# A nanobody against an ABM domain protein

The target is an ABM domain-containing protein from Pseudomonadota, possibly a single domain of the full protein. The site spans several strands, their adjoining loops and nearby helical surface.

Target sequence: MILRIWRARSIGAGVERYGRHFQDRVVPDLRGRPGFLGATLSRRSVGDATELMVETRWASLDAIRAFAGEAAEAAVVEPEAREVLIDYDERVAHYEIVTEADAAPRAE

Starting nanobody (VHH): QVQLQESGGGLVQAGGSLRLSCAASGSVTSNNAMGWYRQAPGKQREFVAISLRLGTQYAGSVKGRFTISRDNAKNTVYLQMNSLEPEDTAVYYCNVSKKFKFYWGQGTQVTVSA

Predicted starting complex, target first:
Amino acid sequence: MILRIWRARSIGAGVERYGRHFQDRVVPDLRGRPGFLGATLSRRSVGDATELMVETRWASLDAIRAFAGEAAEAAVVEPEAREVLIDYDERVAHYEIVTEADAAPRAE
Amino acid sequence: QVQLQESGGGLVQAGGSLRLSCAASGSVTSNNAMGWYRQAPGKQREFVAISLRLGTQYAGSVKGRFTISRDNAKNTVYLQMNSLEPEDTAVYYCNVSKKFKFYWGQGTQVTVSA
Repeated sequence: MILRIWRARSIGAGVERYGRHFQDRVVPDLRGRPGFLGATLSRRSVGDATELMVETRWASLDAIRAFAGEAAEAAVVEPEAREVLIDYDERVAHYEIVTEADAAPRAE
Repeated sequence: QVQLQESGGGLVQAGGSLRLSCAASGSVTSNNAMGWYRQAPGKQREFVAISLRLGTQYAGSVKGRFTISRDNAKNTVYLQMNSLEPEDTAVYYCNVSKKFKFYWGQGTQVTVSA
């Protein structure tokens, strides 16, 4: 499994506008893609801005290439995101998941 | 490193106009958002206007009166301020966002007299 991490920054109402874009366009598009396993949008305050992080999980790098193209590290940034973000990664980070642990032991 | 040089501040009567300029140095490109913030005495710094990669945004209090524009060849952003009111009196700061860092100018004073 591969984590794909993309960071961005917004100001003012841009956080809420990106959140709507994420829910209304990004997530529905991803759900139809083979090998997509899930996504998280997170935020933190940084000075006068809000930093956003989108973390998507994928079954394989090949699934990511089918989504993002052969240059898998290139970010996929829609016009709607470019209209509300003051900064964002043009290249993403990919991590292979080595180990996961849950807060509680797995049940039956 | 990025340096920002603001100019164009001053004293103006209410209803008047001013044009602020901010020249950026270093490796600033059209992909770096540039904008304006302001801080009145005793208040927190507030957003005024920003030029994004695609489009512009304005604070509600200045929309229709202020216009941001950008000359990417000169790495310079402008703020045309029309119909100025005493409440617009503040130090105006230029801002650039680059590689997830904020760079601020020294500020330029705008004073609007009644």

All structures and effects on binding described here come from a prediction model, so they are presumably sensible estimates, but none is measured. Residues are numbered sequentially along each chain, without an antibody scheme.

At the start, binder Ala33, Ile50, Leu52, Ser97 and Phe102 surround target Ile86. Binder Phe100 lies across the target's strands, and framework residues reach target Ile11 and Asp48. Each candidate is made from, and compared with, the working design, meaning the best so far.

## CDR2 and the surface around target Ile86

With isoleucine in place of Leu52 and tyrosine in place of Leu54, the nanobody ranks worse. Position 52 stays on target Ile86 but trades Val84 for Glu83. Where Leu54 rests against target Pro79, Arg82 and Glu83, tyrosine keeps only Arg82, and binder Ser97 also leaves target Ile86. The ring may fit this helix poorly, though either change could be responsible.

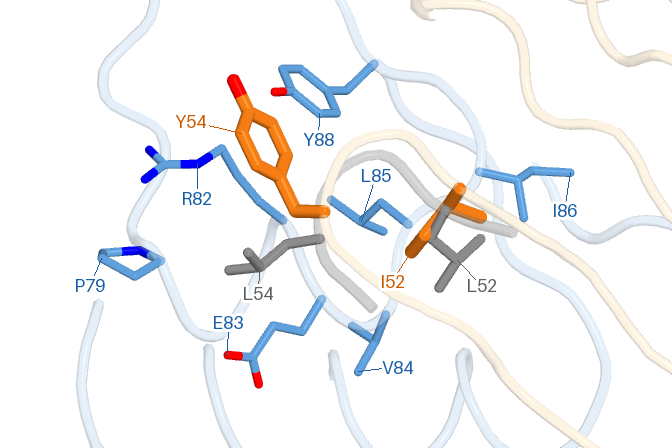
Isoleucine in place of Leu52 and tyrosine in place of Leu54, with old side chains gray, new ones orange and target residues, including Arg82 and Ile86, blue. Only one of the repeated predictions is pictured each time, with dashes for its possible hydrogen bonds; the description keeps to bonds found in a majority of the models.

Alanine in place of binder Arg53 leaves the ranking about the same. Arginine lies against target Tyr88, hydrogen-bonds to it and forms a salt bridge with Glu90, whereas alanine only grazes Arg82 and Tyr88. Those polar bonds may do little more than repay the cost of displacing water. Arg53 stays.

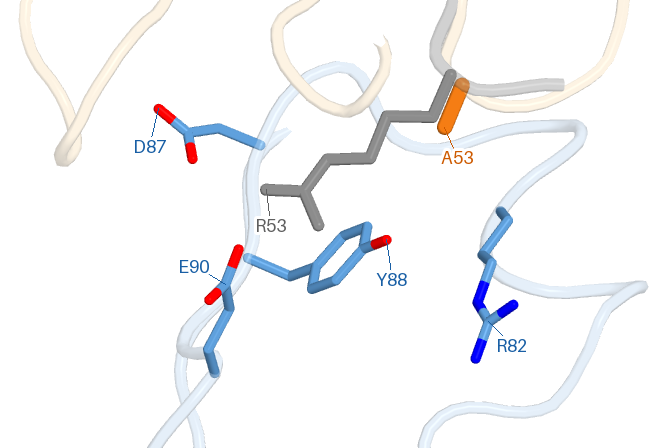
Alanine in place of Arg53, near target Tyr88 and Glu90.

A candidate with leucine in place of Ile50 and lysine in place of Ser97 is far less likely to bind, by the model. Both original residues touch target Ile86, while the isoleucine also meets Ile11 and the serine hydrogen-bonds to Asp87. The candidate has no reliable predicted pose. Crowding near target Ile86 is plausible, but cannot be pinned on either change.

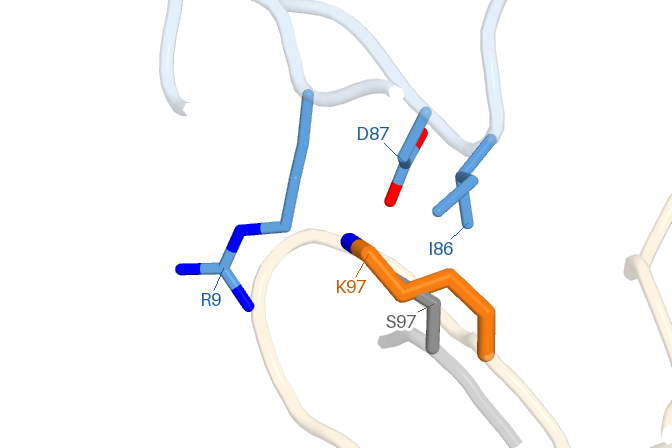
Lysine in place of Ser97, near target Arg9, Ile86 and Asp87.

Histidine in place of Asn31, together with phenylalanine in place of Leu54, ranks lower. Position 31, in CDR1, has no stable target contact before or after. Phenylalanine, like tyrosine, keeps target Arg82 and loses Pro79 and Glu83, again suggesting a poor fit for rings. Binder Tyr37 gains target Asp48, but the binder loses Arg53's packing and salt bridge, along with Ser97's contact with target Ile86.

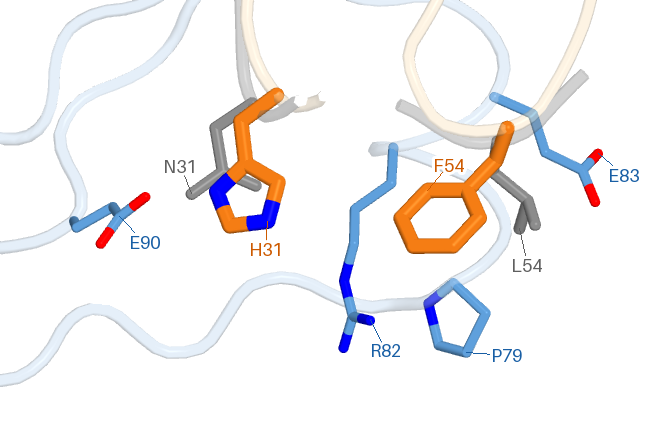
Phenylalanine in place of Leu54 and histidine in place of Asn31, with target Pro79, Arg82, Glu83 and Glu90.

On its own, phenylalanine in place of binder Leu52 is expected to hurt. Leucine nestles against target Val84 and Ile86, and with phenylalanine the model cannot place the nanobody confidently. Both side chains are hydrophobic, so size or shape is the likelier problem.

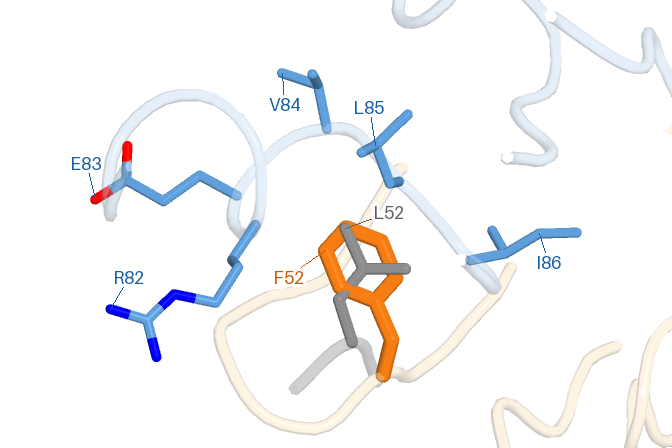
Phenylalanine in place of Leu52, beside target Val84, Leu85 and Ile86.

## The target's strands and the adjoining helix

Glycine in place of Phe100, in CDR3, ranks far worse. Phenylalanine covers target Arg7 through Arg9 and Asp87 through Asp89, and its backbone hydrogen-bonds to Arg9 and Asp87. No dependable pose emerges with glycine, which removes that broad packing surface and probably loosens the backbone as well.

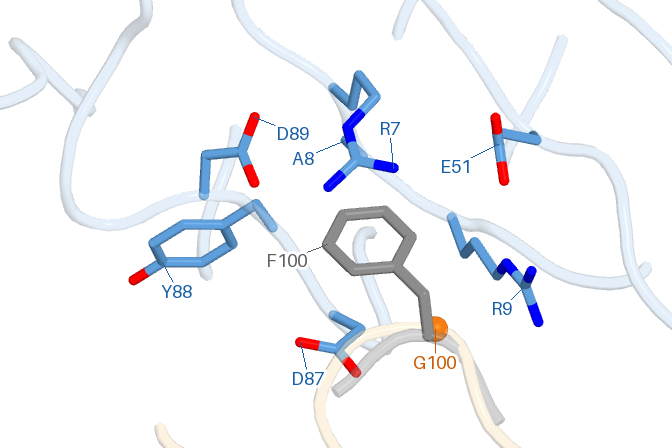
Glycine in place of Phe100, laid onto the earlier design's pose, with target Arg7 through Arg9 and Asp87 through Asp89.

With arginine in place of Leu52 and serine in place of Leu54, the nanobody underperforms badly in silico. The leucines cover much of the target from Pro79 to Ile86, and without them the pose is uncertain. Losing nonpolar surface and bringing a charge near target Ile86 could both contribute.

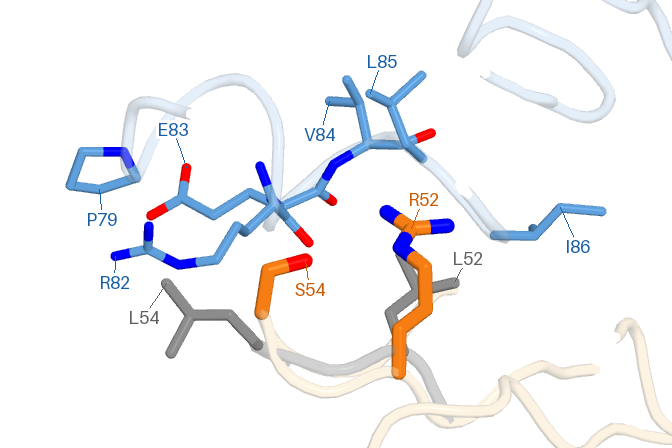
Arginine in place of Leu52 and serine in place of Leu54, laid onto the earlier design's pose, with target Pro79 and Arg82 through Ile86.

## The rim of the interface

Leucine in place of Gln57, combined with glutamate in place of Lys101, ranks far better, and both enter the working design. Position 57 exchanges a hydrogen bond to the backbone of target Glu83 for packing against Gly14, where the lack of a side chain may leave leucine room. Position 101 only brushes target Arg9 either way.

Elsewhere, binder Tyr37 now meets target Asp48 and hydrogen-bonds to its backbone, binder Leu52 adds target Leu85, and binder Ser97 leaves target Ile86. The contacts point toward Leu57, but this candidate does not separate the changes.

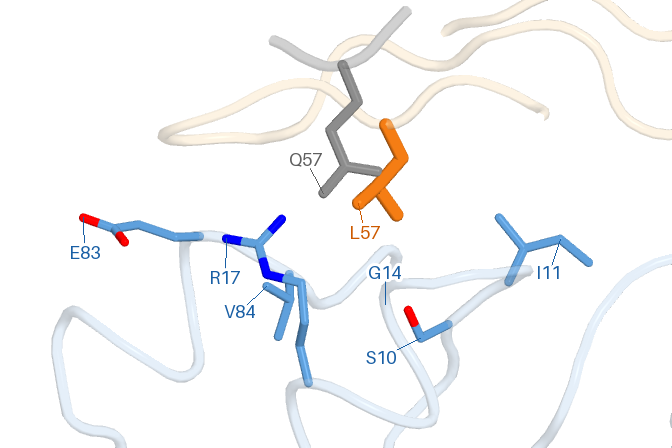
Leucine in place of Gln57, among target Gly14, Arg17, Glu83 and Val84.

Histidine in place of binder Gly55 is expected to hurt greatly. Glycine makes only glancing contact with target Glu83, yet histidine leaves the complex without a settled pose. CDR2 may need glycine's small size or backbone freedom here.

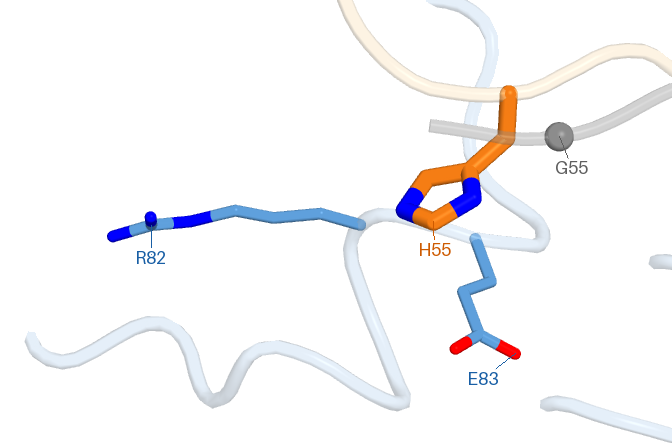
Histidine in place of Gly55, near target Arg82 and Glu83.

The candidate with asparagine in place of Lys98, in CDR3, ranks far lower. Lysine scarcely reaches target Asp87, and the asparagine version cannot be placed reliably. The contacts do not explain so large a drop.

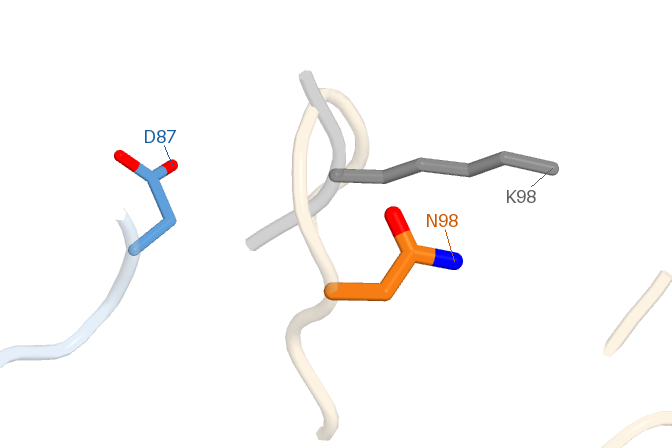
Asparagine in place of Lys98, beside target Asp87.

## CDR2 and the target's helices

Valine in place of Leu52 makes the nanobody more likely to bind, by the model, and is carried forward. It keeps target Leu85 and Ile86 while trading Val84 for Glu83, and binder Leu57 takes up target Val84. Binder Leu54 gains a backbone-to-backbone hydrogen bond with target Arg82 and picks up Pro79, as in the starting design. The shorter side chain probably lets the loop settle closer.

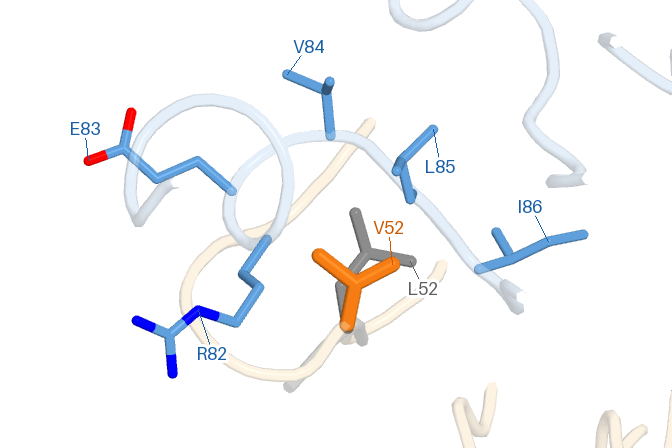
Valine in place of Leu52, against target Arg82 through Ile86.

Asparagine in place of binder Leu57 ranks far worse. Packing against target Gly14 and Val84 gives way to a hydrogen bond with Arg17, while binder Ile50 gains contact with target Ile11. Together with the earlier glutamine, this suggests that the patch rewards nonpolar cover over an amide's hydrogen bond.

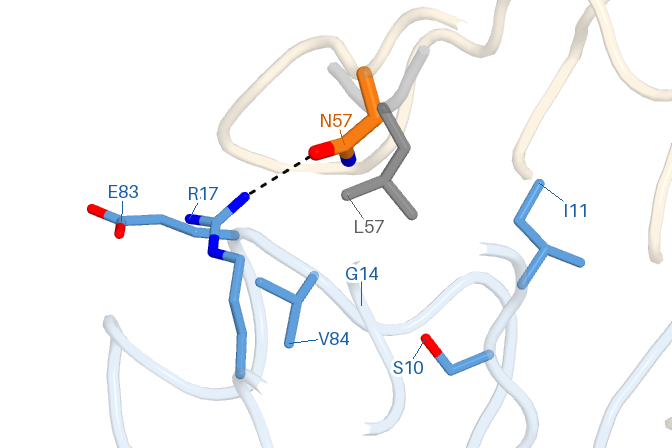
Asparagine in place of Leu57, among target Gly14, Arg17 and Val84.

Pairing arginine in place of Gly55 with phenylalanine in place of Lys98 underperforms by a wide margin in silico. The glycine lightly touches target Arg82 and Glu83, and the lysine Asp87, while the candidate has no trustworthy pose. This fits a need for glycine at 55, although phenylalanine may share the blame.

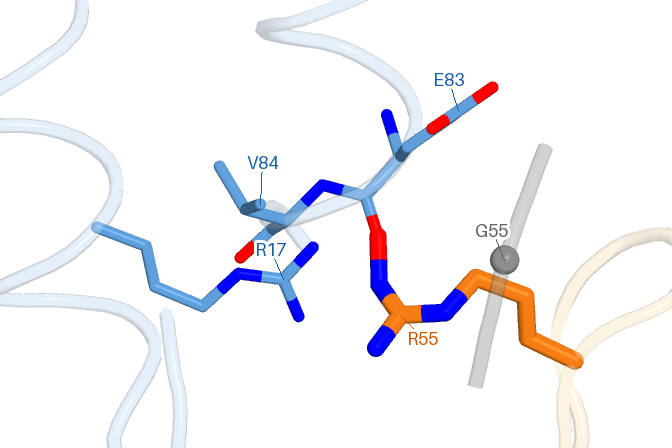
Arginine in place of Gly55, near target Arg17, Glu83 and Val84.

## Around target Arg9, Arg82 and Asp87

Arginine in place of binder Glu101 ranks about level, so glutamate stays. Each only skims target Arg9. Since reversing the charge matters so little, Leu57 is the likelier source of the earlier paired gain.

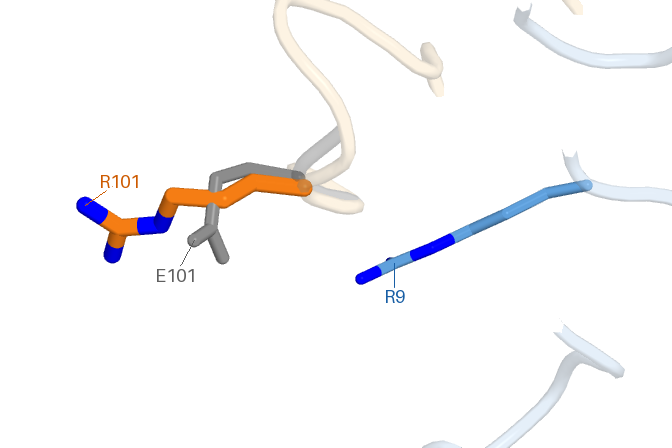
Arginine in place of Glu101, beside target Arg9.

With methionine in place of Ser97, the nanobody is far less likely to bind, by the model. Serine hydrogen-bonds to target Asp87, whereas methionine yields no convincing pose. As with the lysine candidate, a long side chain may not fit where the small hydroxyl sits.

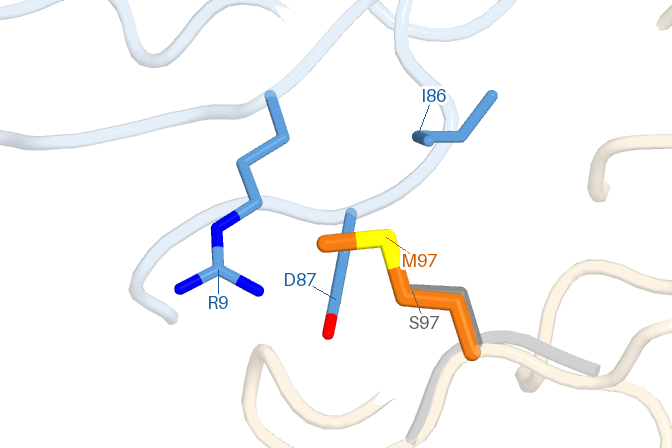
Methionine in place of Ser97, near target Arg9, Ile86 and Asp87.

Glutamine in place of binder Leu54 is expected to make little difference, and leucine is retained. Glutamine loses target Pro79 but still lies against Arg82 and Glu83 and keeps the backbone hydrogen bond to Arg82. A flexible polar side chain can apparently serve here too.

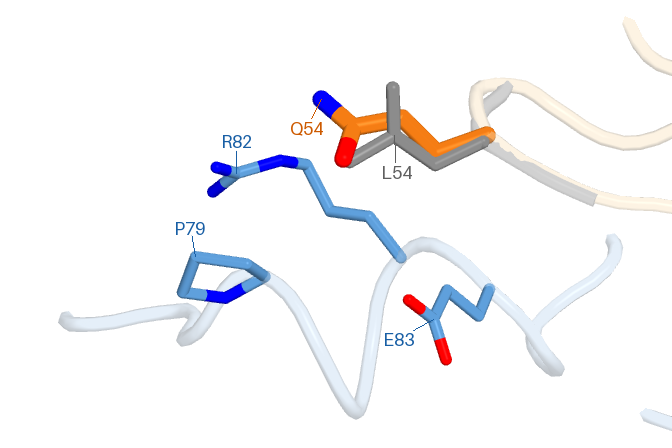
Glutamine in place of Leu54, with target Pro79, Arg82 and Glu83.

Leucine in place of binder Lys98 ranks much the same and is not adopted. Both side chains make only marginal contact with target Asp87, and binder Lys99 loses its backbone hydrogen bond to that residue at no evident cost. Positive charge at 98 therefore seems dispensable, leaving the asparagine result unexplained.

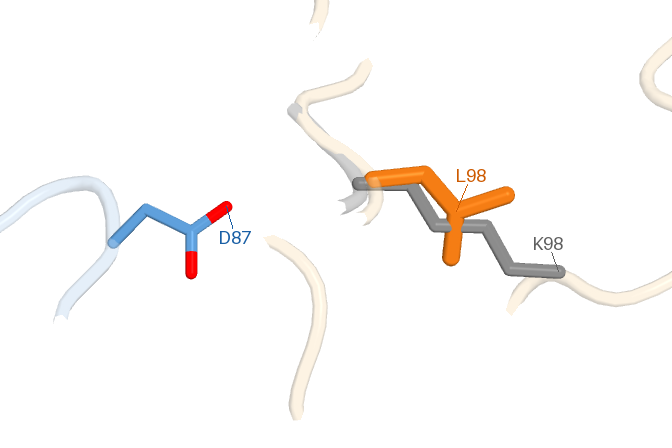
Leucine in place of Lys98, beside target Asp87.

## The whole interface

The best design overall carries valine in place of Leu52, leucine in place of Gln57 and glutamate in place of Lys101. It ranks far better than the start, and its interface is predicted with confidence.

Final nanobody: QVQLQESGGGLVQAGGSLRLSCAASGSVTSNNAMGWYRQAPGKQREFVAISVRLGTLYAGSVKGRFTISRDNAKNTVYLQMNSLEPEDTAVYYCNVSKKFEFYWGQGTQVTVSA

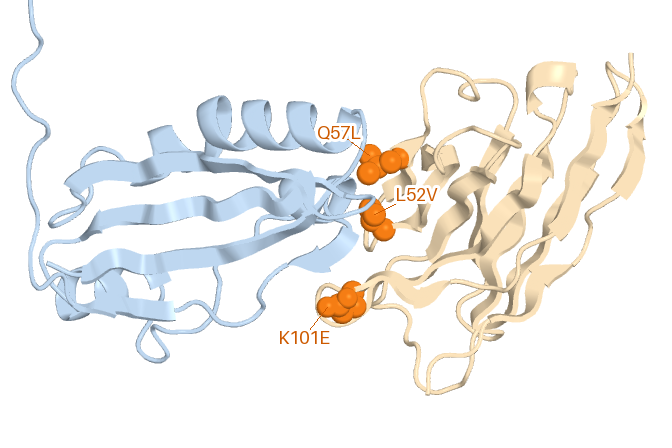
The final complex, with the target pale blue, the binder pale orange and side chains that differ from the start as orange spheres.

## What this target wants from a binder

The predictions favor compact nonpolar packing around target Ile86, with valine the best residue tried at binder position 52. They also favor Leu57 over target Gly14 and Val84, the broad ring of Phe100 across the strands, a small hydrogen-bonding Ser97 at target Asp87, and glycine at 55. Framework contacts with target Ile11 and Asp48 complete the modelled interface, though their importance is untested.

Binder positions 53 and 101 look permissive, while 54 accepts leucine or glutamine and 98 accepts lysine or leucine. The predictions disfavor phenylalanine at 52, bulk at 55 or 97, asparagine at 57 or 98, and removal of the ring at 100. Aromatic residues at 54 and arginine at 52 also look unfavorable, although that evidence comes only from paired changes.